Biochemist: The target is an EthD family reductase from Pseudonocardia: MYLLTATYAHPDDPERFLAHFRDVHSPIVRRFPGLRHLSWSRCETADGTPPPDHLIARVGFADRESALAALASPAGKEAVDDLALFAGAGVRIDLGEEVVEL

The starting nanobody, numbered sequentially, is: QVQLVESGGGLVQAGGSLRLSCAASGRTDSIYIVGWFRQAPGKEREIVGAIHLRRGSTYYADSVRGRVTISRDYAQNTVYLQMNSLKPEDTAVYYCAAIWFDTTEHLEEPELYSYWGQGTQVTVSS

Modelled complex:
């Protein structure tokens, strides 16, 4: 699979962040053309101290061209525009092939 | 939500220099990267270079490396493309575009850029 991995910095209001992400942002991403996978996890540390990032989402496609086409689609543009509404602390998006070892 | 306007295009002789400007308005605090692209007639848009607005790092396409410089004026919300040693092959419409998330790879891909200017024509005569 080819992944768009979104890493979100710690927001000022984590409850509001999660509500928006779950109720508004994720539904937009579900409309991406060619979407094969959508998952997310809240970041933790082994000792309970604050992690460097707040939440990581994984958006999967068949290949690089499918991922780029999804970003360029109407739903993709809508998702990017939505980032300004809840991800003001920052978001980094990395692209790459997922190598599955198991 | 964001508007990008290019200016500074025109006619210049080969060997000359030109500075293009990309003025941003609207929700400019959401922009992470500004890229410059160009499109010659009958060709695909191609990257010229990009600047990360928070880190200040720059990327340049191999075809223009050493001849162009991208810089930013924080006071005027403006990004510049300085082009030197211009060649007839540099004739194209030049566009600025913006990415709304932090990233360091694939800056040559137009699909990462959510907002685009209208373009400014650059013509290099021999």
């Amino acid at each position: 699979m080819y992944l768009l991995t979104a890493t979100y910095a710690h927001p000022d209001d984590p409850e509001r962040f999660l509500a928006h992400f779950r109720d508004v942002h994720s539904p937009i991403v579900r409309r991406f053309p060619g979407l094969r996978h959508l998952s997310w996890s809240r970041c933790e540390t082994a000792d309970g101290t604050p992690p460097p990032d707040h939440l990581i989402a994984r958006v999967g496609f068949a290949d690089r061209e499918s991922a780029l086409a999804a970003l360029a689609s109407p739903a993709g543009k809508e998702a990017v525009d939505d980032l300004a509404l809840f991800a003001g602390a920052g978001v980094r998006i990395d692209l790459g092939e997922e190598v599955v070892e198991l | 939500q964001v508007q990008l306007v290019e200016s500074g295009g025109g006619l210049v002789q080969a060997g000359g220099s030109l500075r293009l400007s990309c003025a941003a308005s609207g929700r400019t605090d959401s922009i992470y990267i500004v890229g410059w692209f160009r499109q010659a007639p009958g060709k695909e848009r191609e990257i010229v270079g990009a600047i990360h607005l928070r880190r200040g790092s720059t990327y340049y396409a191999d075809s223009v490396r050493g001849r162009v410089t991208i810089s930013r004026d924080y006071a005027q919300n403006t990004v510049y493309l300085q082009m030197n040693s211009l060649k007839p092959e540099d004739t194209a419409v030049y566009y600025c575009a913006a990415i709304w998330f932090d990233t360091t790879e694939h800056l040559e891909e137009p699909e990462l850029y959510s907002y685009w200017g209208q373009g400014t024509q650059v013509t290099v005569s021999s």

Structural biologist: All structures here are computed, and each effect reflects a model's assessment of the interface rather than a measurement.

Biochemist: How would you characterise binding with E111→D and L112→S in CDR3?

Structural biologist: Greatly impaired, by prediction. In the parent sequence, E111 lies against target L68 and A72, and L112 against target L95. Shorter side chains may not reach this nonpolar surface, though the variant has no reliable pose to check.

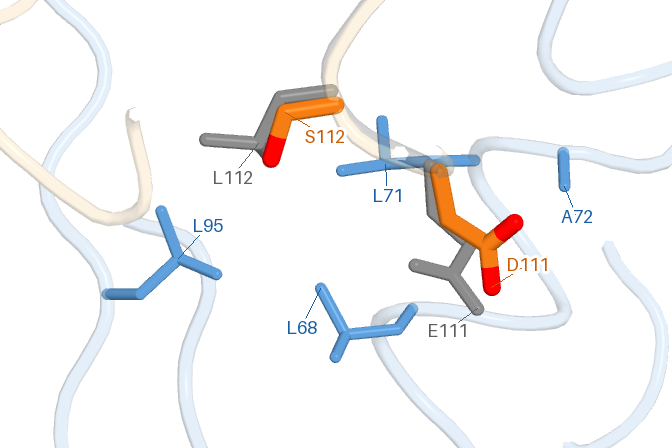
E111→D and L112→S overlaid on the parent pose near target L68, L71, A72 and L95, with old side chains gray, new ones orange and target residues blue. These views use one predicted model apiece and draw its polar contacts as dashes; the text counts only contacts that most of the models share.

Biochemist: Is the design with Y32→S in CDR1 and S114→N in CDR3 stronger or weaker?

Structural biologist: Much weaker, the model predicts, and its placement is uncertain. Y32 only grazes target G90 and V91, and S114 target K77 and V80, so the contacts explain little.

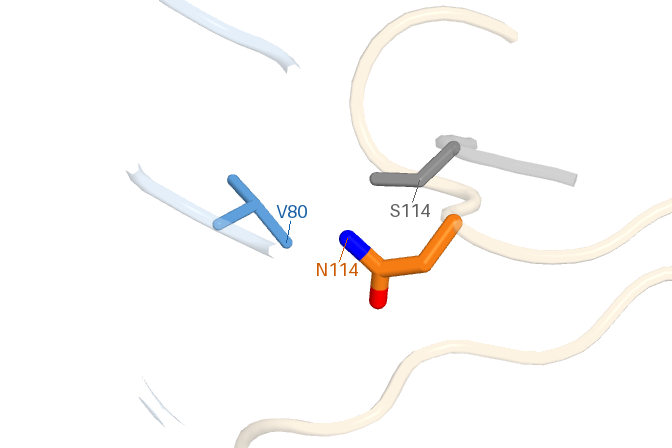
S114→N beside target V80.

Biochemist: Rate E109→V with Y115→F, both in CDR3.

Structural biologist: Most likely very harmful. E109 forms a salt bridge with target R64 and rests against L68, while Y115 hydrogen-bonds to target D81. Valine loses steady contact, and phenylalanine, lacking the hydroxyl, just brushes target A84. Binder S114 picks up D81, but nonpolar contacts loosen elsewhere.

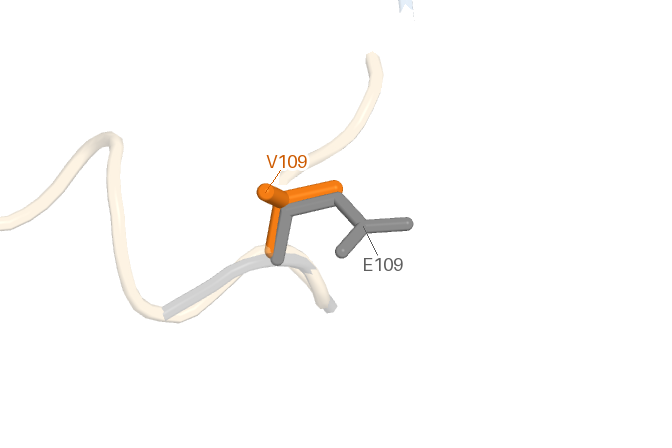
E109→V, with the old binder overlaid on the new pose and no target residue close enough to draw.

Biochemist: What do T103→V and T104→E in CDR3 do?

Structural biologist: They improve predicted binding, so this becomes the parent sequence. The contacts don't show why. Valine gives up T103's hydrogen bond to the backbone of target I93 and only skims that residue, while binder L112 eases off target L95. Position 104 has no steady contact before or after.

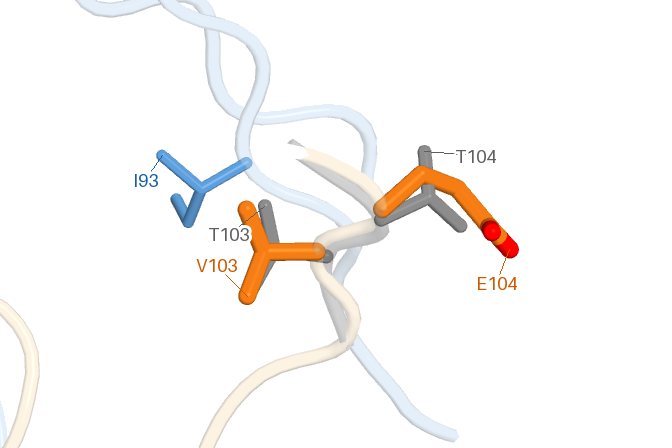
T103→V and T104→E near target I93.

Biochemist: Stronger or weaker with R27→F in CDR1 and D102→S in CDR3?

Structural biologist: Predicted to be far weaker, with no trustworthy pose. R27 hydrogen-bonds to the backbone of target A84, which phenylalanine's ring cannot do. D102 pairs backbone to backbone with target strand residues V91 and I93 and lies against R92. Either edit could be responsible.

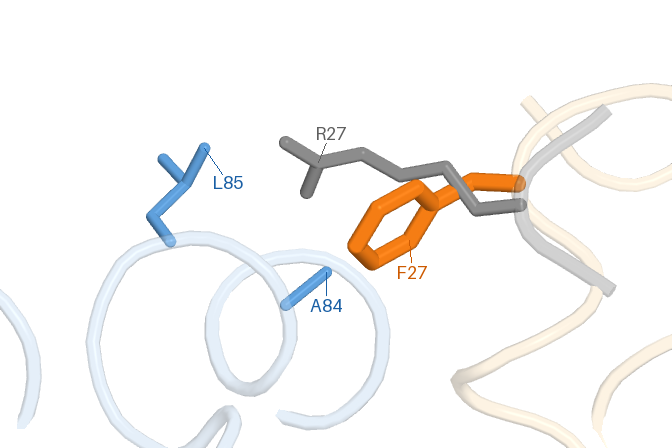
R27→F overlaid on the parent pose beside target A84 and L85.

Biochemist: How do you rate D102→L with E109→F?

Structural biologist: Probably severely harmful; the model cannot settle on a placement. The parent's acids sit against target R92 and R64 respectively, and hydrophobic replacements cannot complement those positive charges.

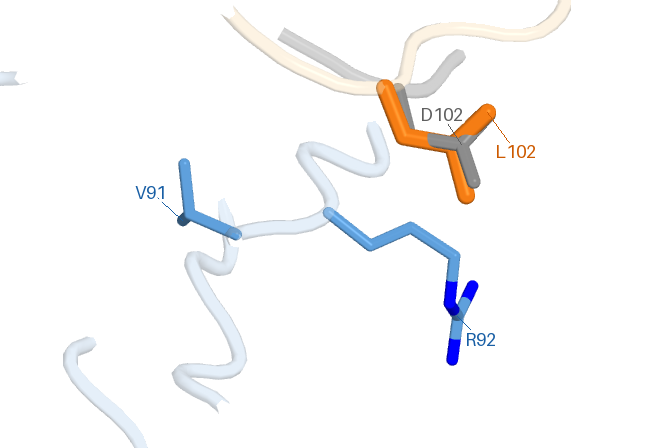
D102→L beside target V91 and R92.

Biochemist: Characterise the effect of E109→L and L112→D.

Structural biologist: Computed binding is sharply impaired, and the pose is unreliable. Leucine cannot form the salt bridge to target R64. Aspartate brings charge to where L112 lightly touches target L68, L71 and L95, plausibly a poor match.

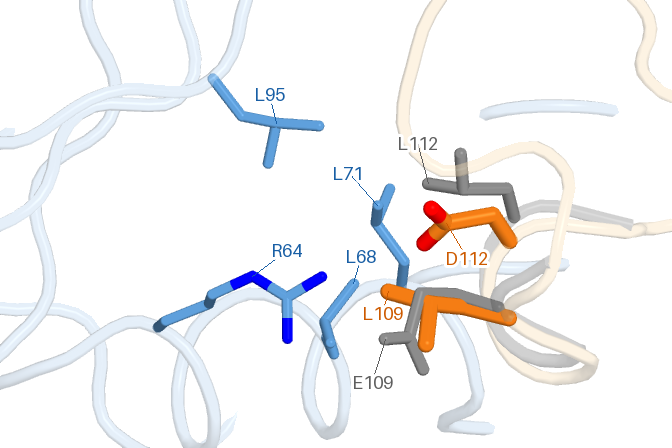
E109→L and L112→D overlaid on the parent pose near target R64, L68, L71 and L95.

Biochemist: Which way does binding go with D102→G and S114→T?

Structural biologist: Toward a much weaker predicted binder, without a dependable pose. Glycine may loosen the segment paired with the target strand. Threonine adds a methyl where S114 already meets target V80, possibly crowding it.

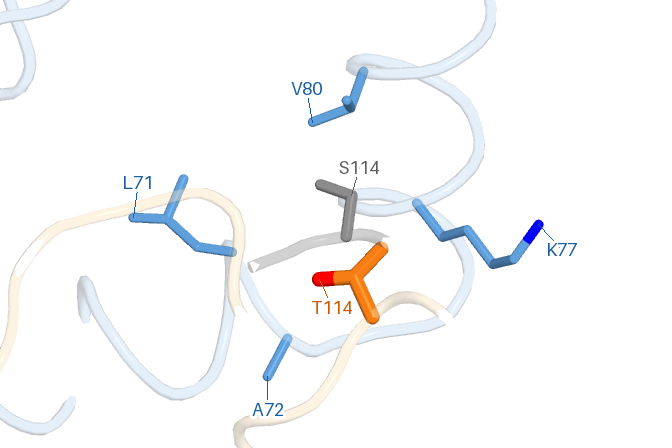
S114→T among target L71, A72, K77 and V80.

Biochemist: Your rating for Y32→K with D102→N?

Structural biologist: Very harmful, in all likelihood. The nanobody adopts a different pose, losing Y32's slight contact with target G90 and V91 and D102's strand pairing. Neither replacement holds a steady contact. Asparagine resembles aspartate in shape, so charge may matter, but the added lysine confounds that reading.

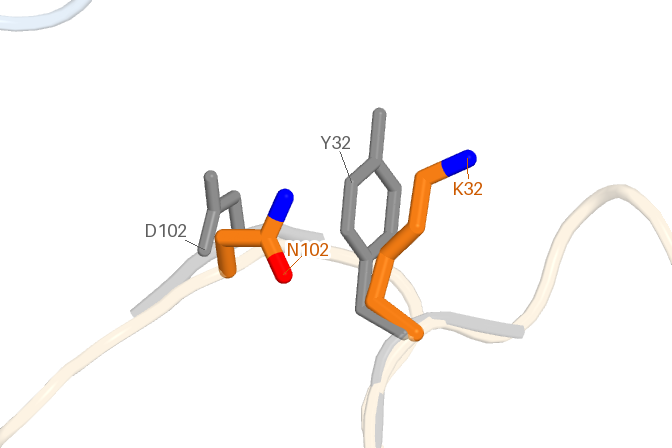
D102→N and Y32→K, with the old binder overlaid on the new pose and no target residue close enough to draw.

Biochemist: What happens with E109→S and E111→M?

Structural biologist: Predicted binding drops steeply, and no clear pose emerges. Methionine might seem suited to E111's place against target L68 and A72, but serine simultaneously removes the charge pairing with target R64.

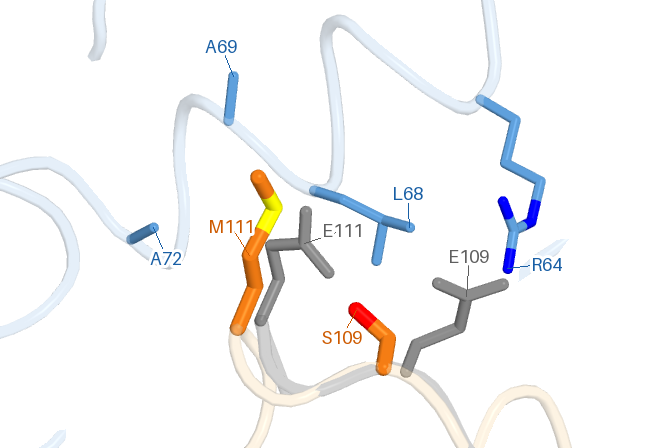
E111→M and E109→S near target R64, L68, A69 and A72.

Biochemist: Is a design with Y32→F and Y115→F stronger or weaker than the parent?

Structural biologist: Far weaker in the prediction, with an uncertain pose. Only hydroxyls are removed. Y115's hydrogen bond to target D81 is the evident casualty, though Y32, beside target G90 and V91, may also contribute.

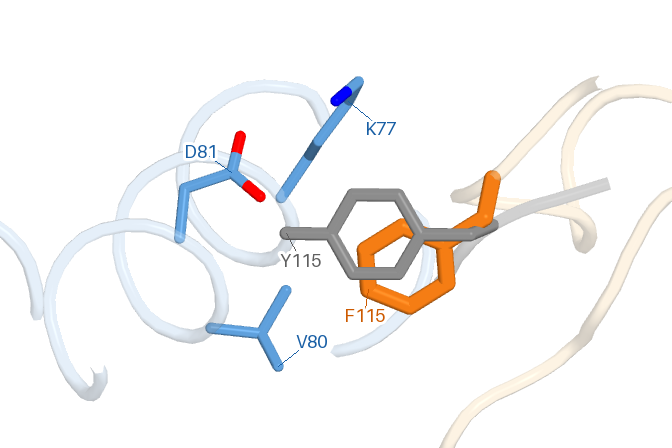
Y115→F near target K77, V80 and D81.

Biochemist: And how do Y32→L and Y115→L rate?

Structural biologist: Most likely highly detrimental, and the model cannot place this binder convincingly. Leucine offers neither tyrosine's ring nor a hydrogen-bond donor for target D81.

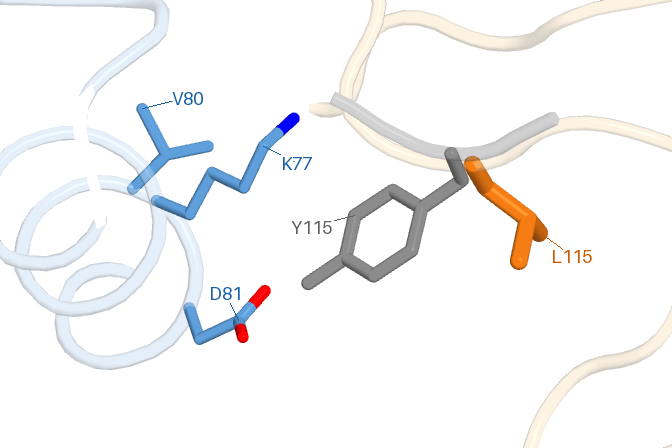
Y115→L near target K77, V80 and D81.

Biochemist: Characterise H52→G in CDR2 with W100→L in CDR3.

Structural biologist: Predicted binding improves greatly, and this becomes the parent sequence. W100 lies against target V80 and A84; leucine keeps V80. Position 52 makes no steady contact either way. Binder Y32 gains a hydrogen bond to the backbone of target V91, and Y115 settles against target K77. Less bulk may let the loops seat better, but neither edit is tested alone.

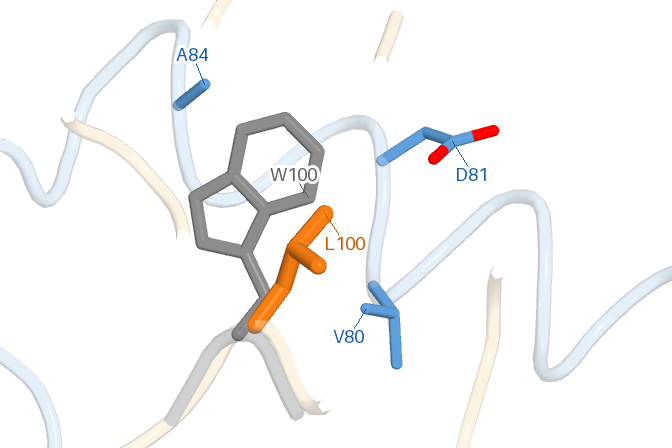
W100→L beside target V80, D81 and A84.

Biochemist: Stronger or weaker with D29→S in CDR1 and H106→F in CDR3?

Structural biologist: Neither; predicted binding is about equivalent, so the parent stays. Position 29 has no steady contact in either form. Phenylalanine trades H106's hydrogen bond to target R64 for close contact with it, and keeps target L95. Binder E109 and Y115 lose some packing, perhaps offsetting any gain.

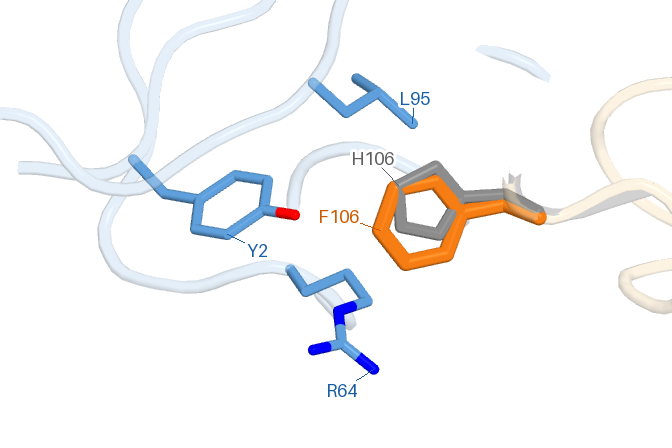
H106→F near target Y2, R64 and L95.

Biochemist: Rate L100→Y with D102→T.

Structural biologist: Very harmful, most likely. Tyrosine still meets target V80, and threonine preserves the strand pairing and contact with target R92. However, binder F101 shifts from target V80 toward V91, Y32 loses its hydrogen bond, and Y115 leaves target K77. Renewed bulk at 100 or lost charge at 102 could be the cause.

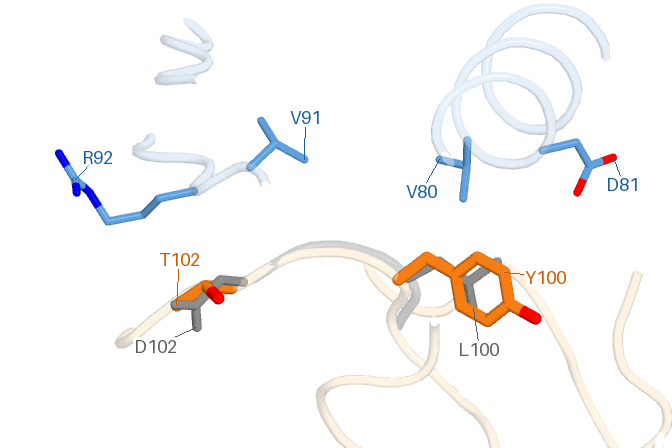
D102→T and L100→Y near target V80, D81, V91 and R92.

Biochemist: What is the outcome of E108→Y in CDR3 with E109→I?

Structural biologist: Heavily impaired binding, as modelled. E108 just brushes target R64, and tyrosine makes no steady contact. Isoleucine retains target L68 but loses the salt bridge, and binder H106's hydrogen bond to R64 also disappears. That suggests nonpolar contact cannot replace the polar network around this arginine.

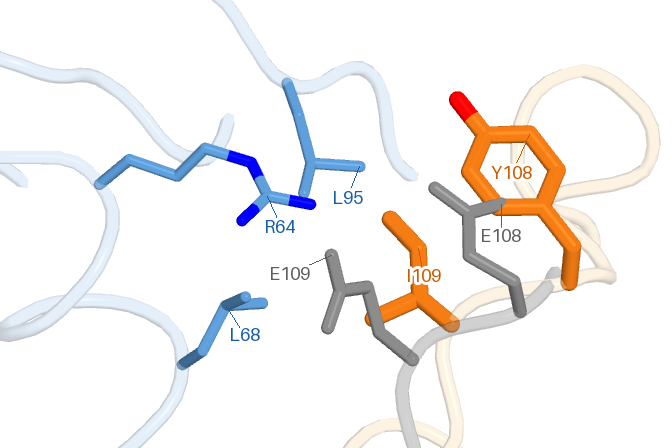
E109→I and E108→Y near target R64, L68 and L95.

Biochemist: Do L112→F and Y115→F give a stronger binder or a weaker one?

Structural biologist: A far weaker one is predicted, in a changed pose. F112 keeps L112's contact with target L71 and adds A72. F115 lies against target L83 and A84 instead of K77 and D81, so the hydrogen bond is gone.

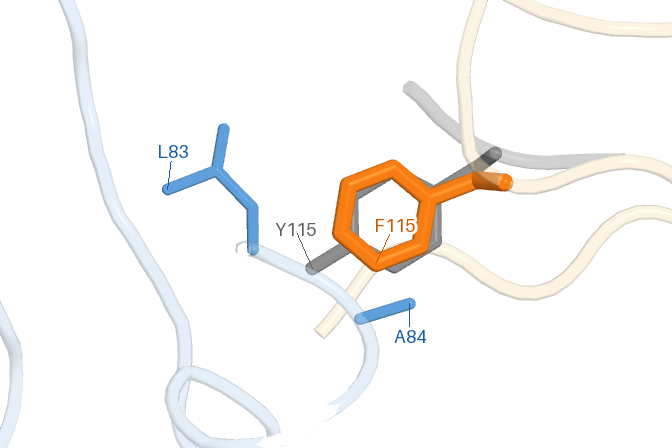
Y115→F near target L83 and A84, with the old binder overlaid on the new pose.

Biochemist: Which design is best overall?

Structural biologist: The one carrying H52→G, W100→L, T103→V and T104→E. It is predicted to bind far better than the start, with a confidently modelled interface: QVQLVESGGGLVQAGGSLRLSCAASGRTDSIYIVGWFRQAPGKEREIVGAIGLRRGSTYYADSVRGRVTISRDYAQNTVYLQMNSLKPEDTAVYYCAAILFDVEEHLEEPELYSYWGQGTQVTVSS

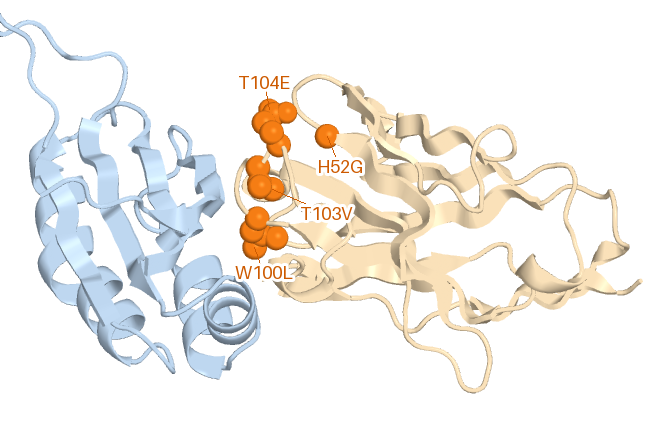
The whole final complex, with the target pale blue, the binder pale orange and side chains that differ from the start as orange spheres.

Biochemist: What does this target want from a binder?

Structural biologist: The predictions favor a CDR3 that pairs with the target's strand at V91 and I93 while covering the neighbouring helices. Its polar anchors appear to be binder D102 beside target R92, E109 bridging to target R64, and Y115 hydrogen-bonding to target D81. Every design replacing any of these fares much worse, although the edits always come in pairs, so individual roles are inferred.

Around them, the models favor leucine at binder 100 against target V80, alongside glycine at 52, and retain F101 against target V80 and I93. Binder E111 covers target L68 and A72, L112 meets target L71, and Y32 bonds to target V91's backbone. Histidine or phenylalanine seems acceptable at binder 106, and 103 need not donate a side-chain hydrogen bond. The predictions argue against removing the anchoring acids or tyrosine hydroxyls, making 112 polar, or restoring a bulky aromatic at 100.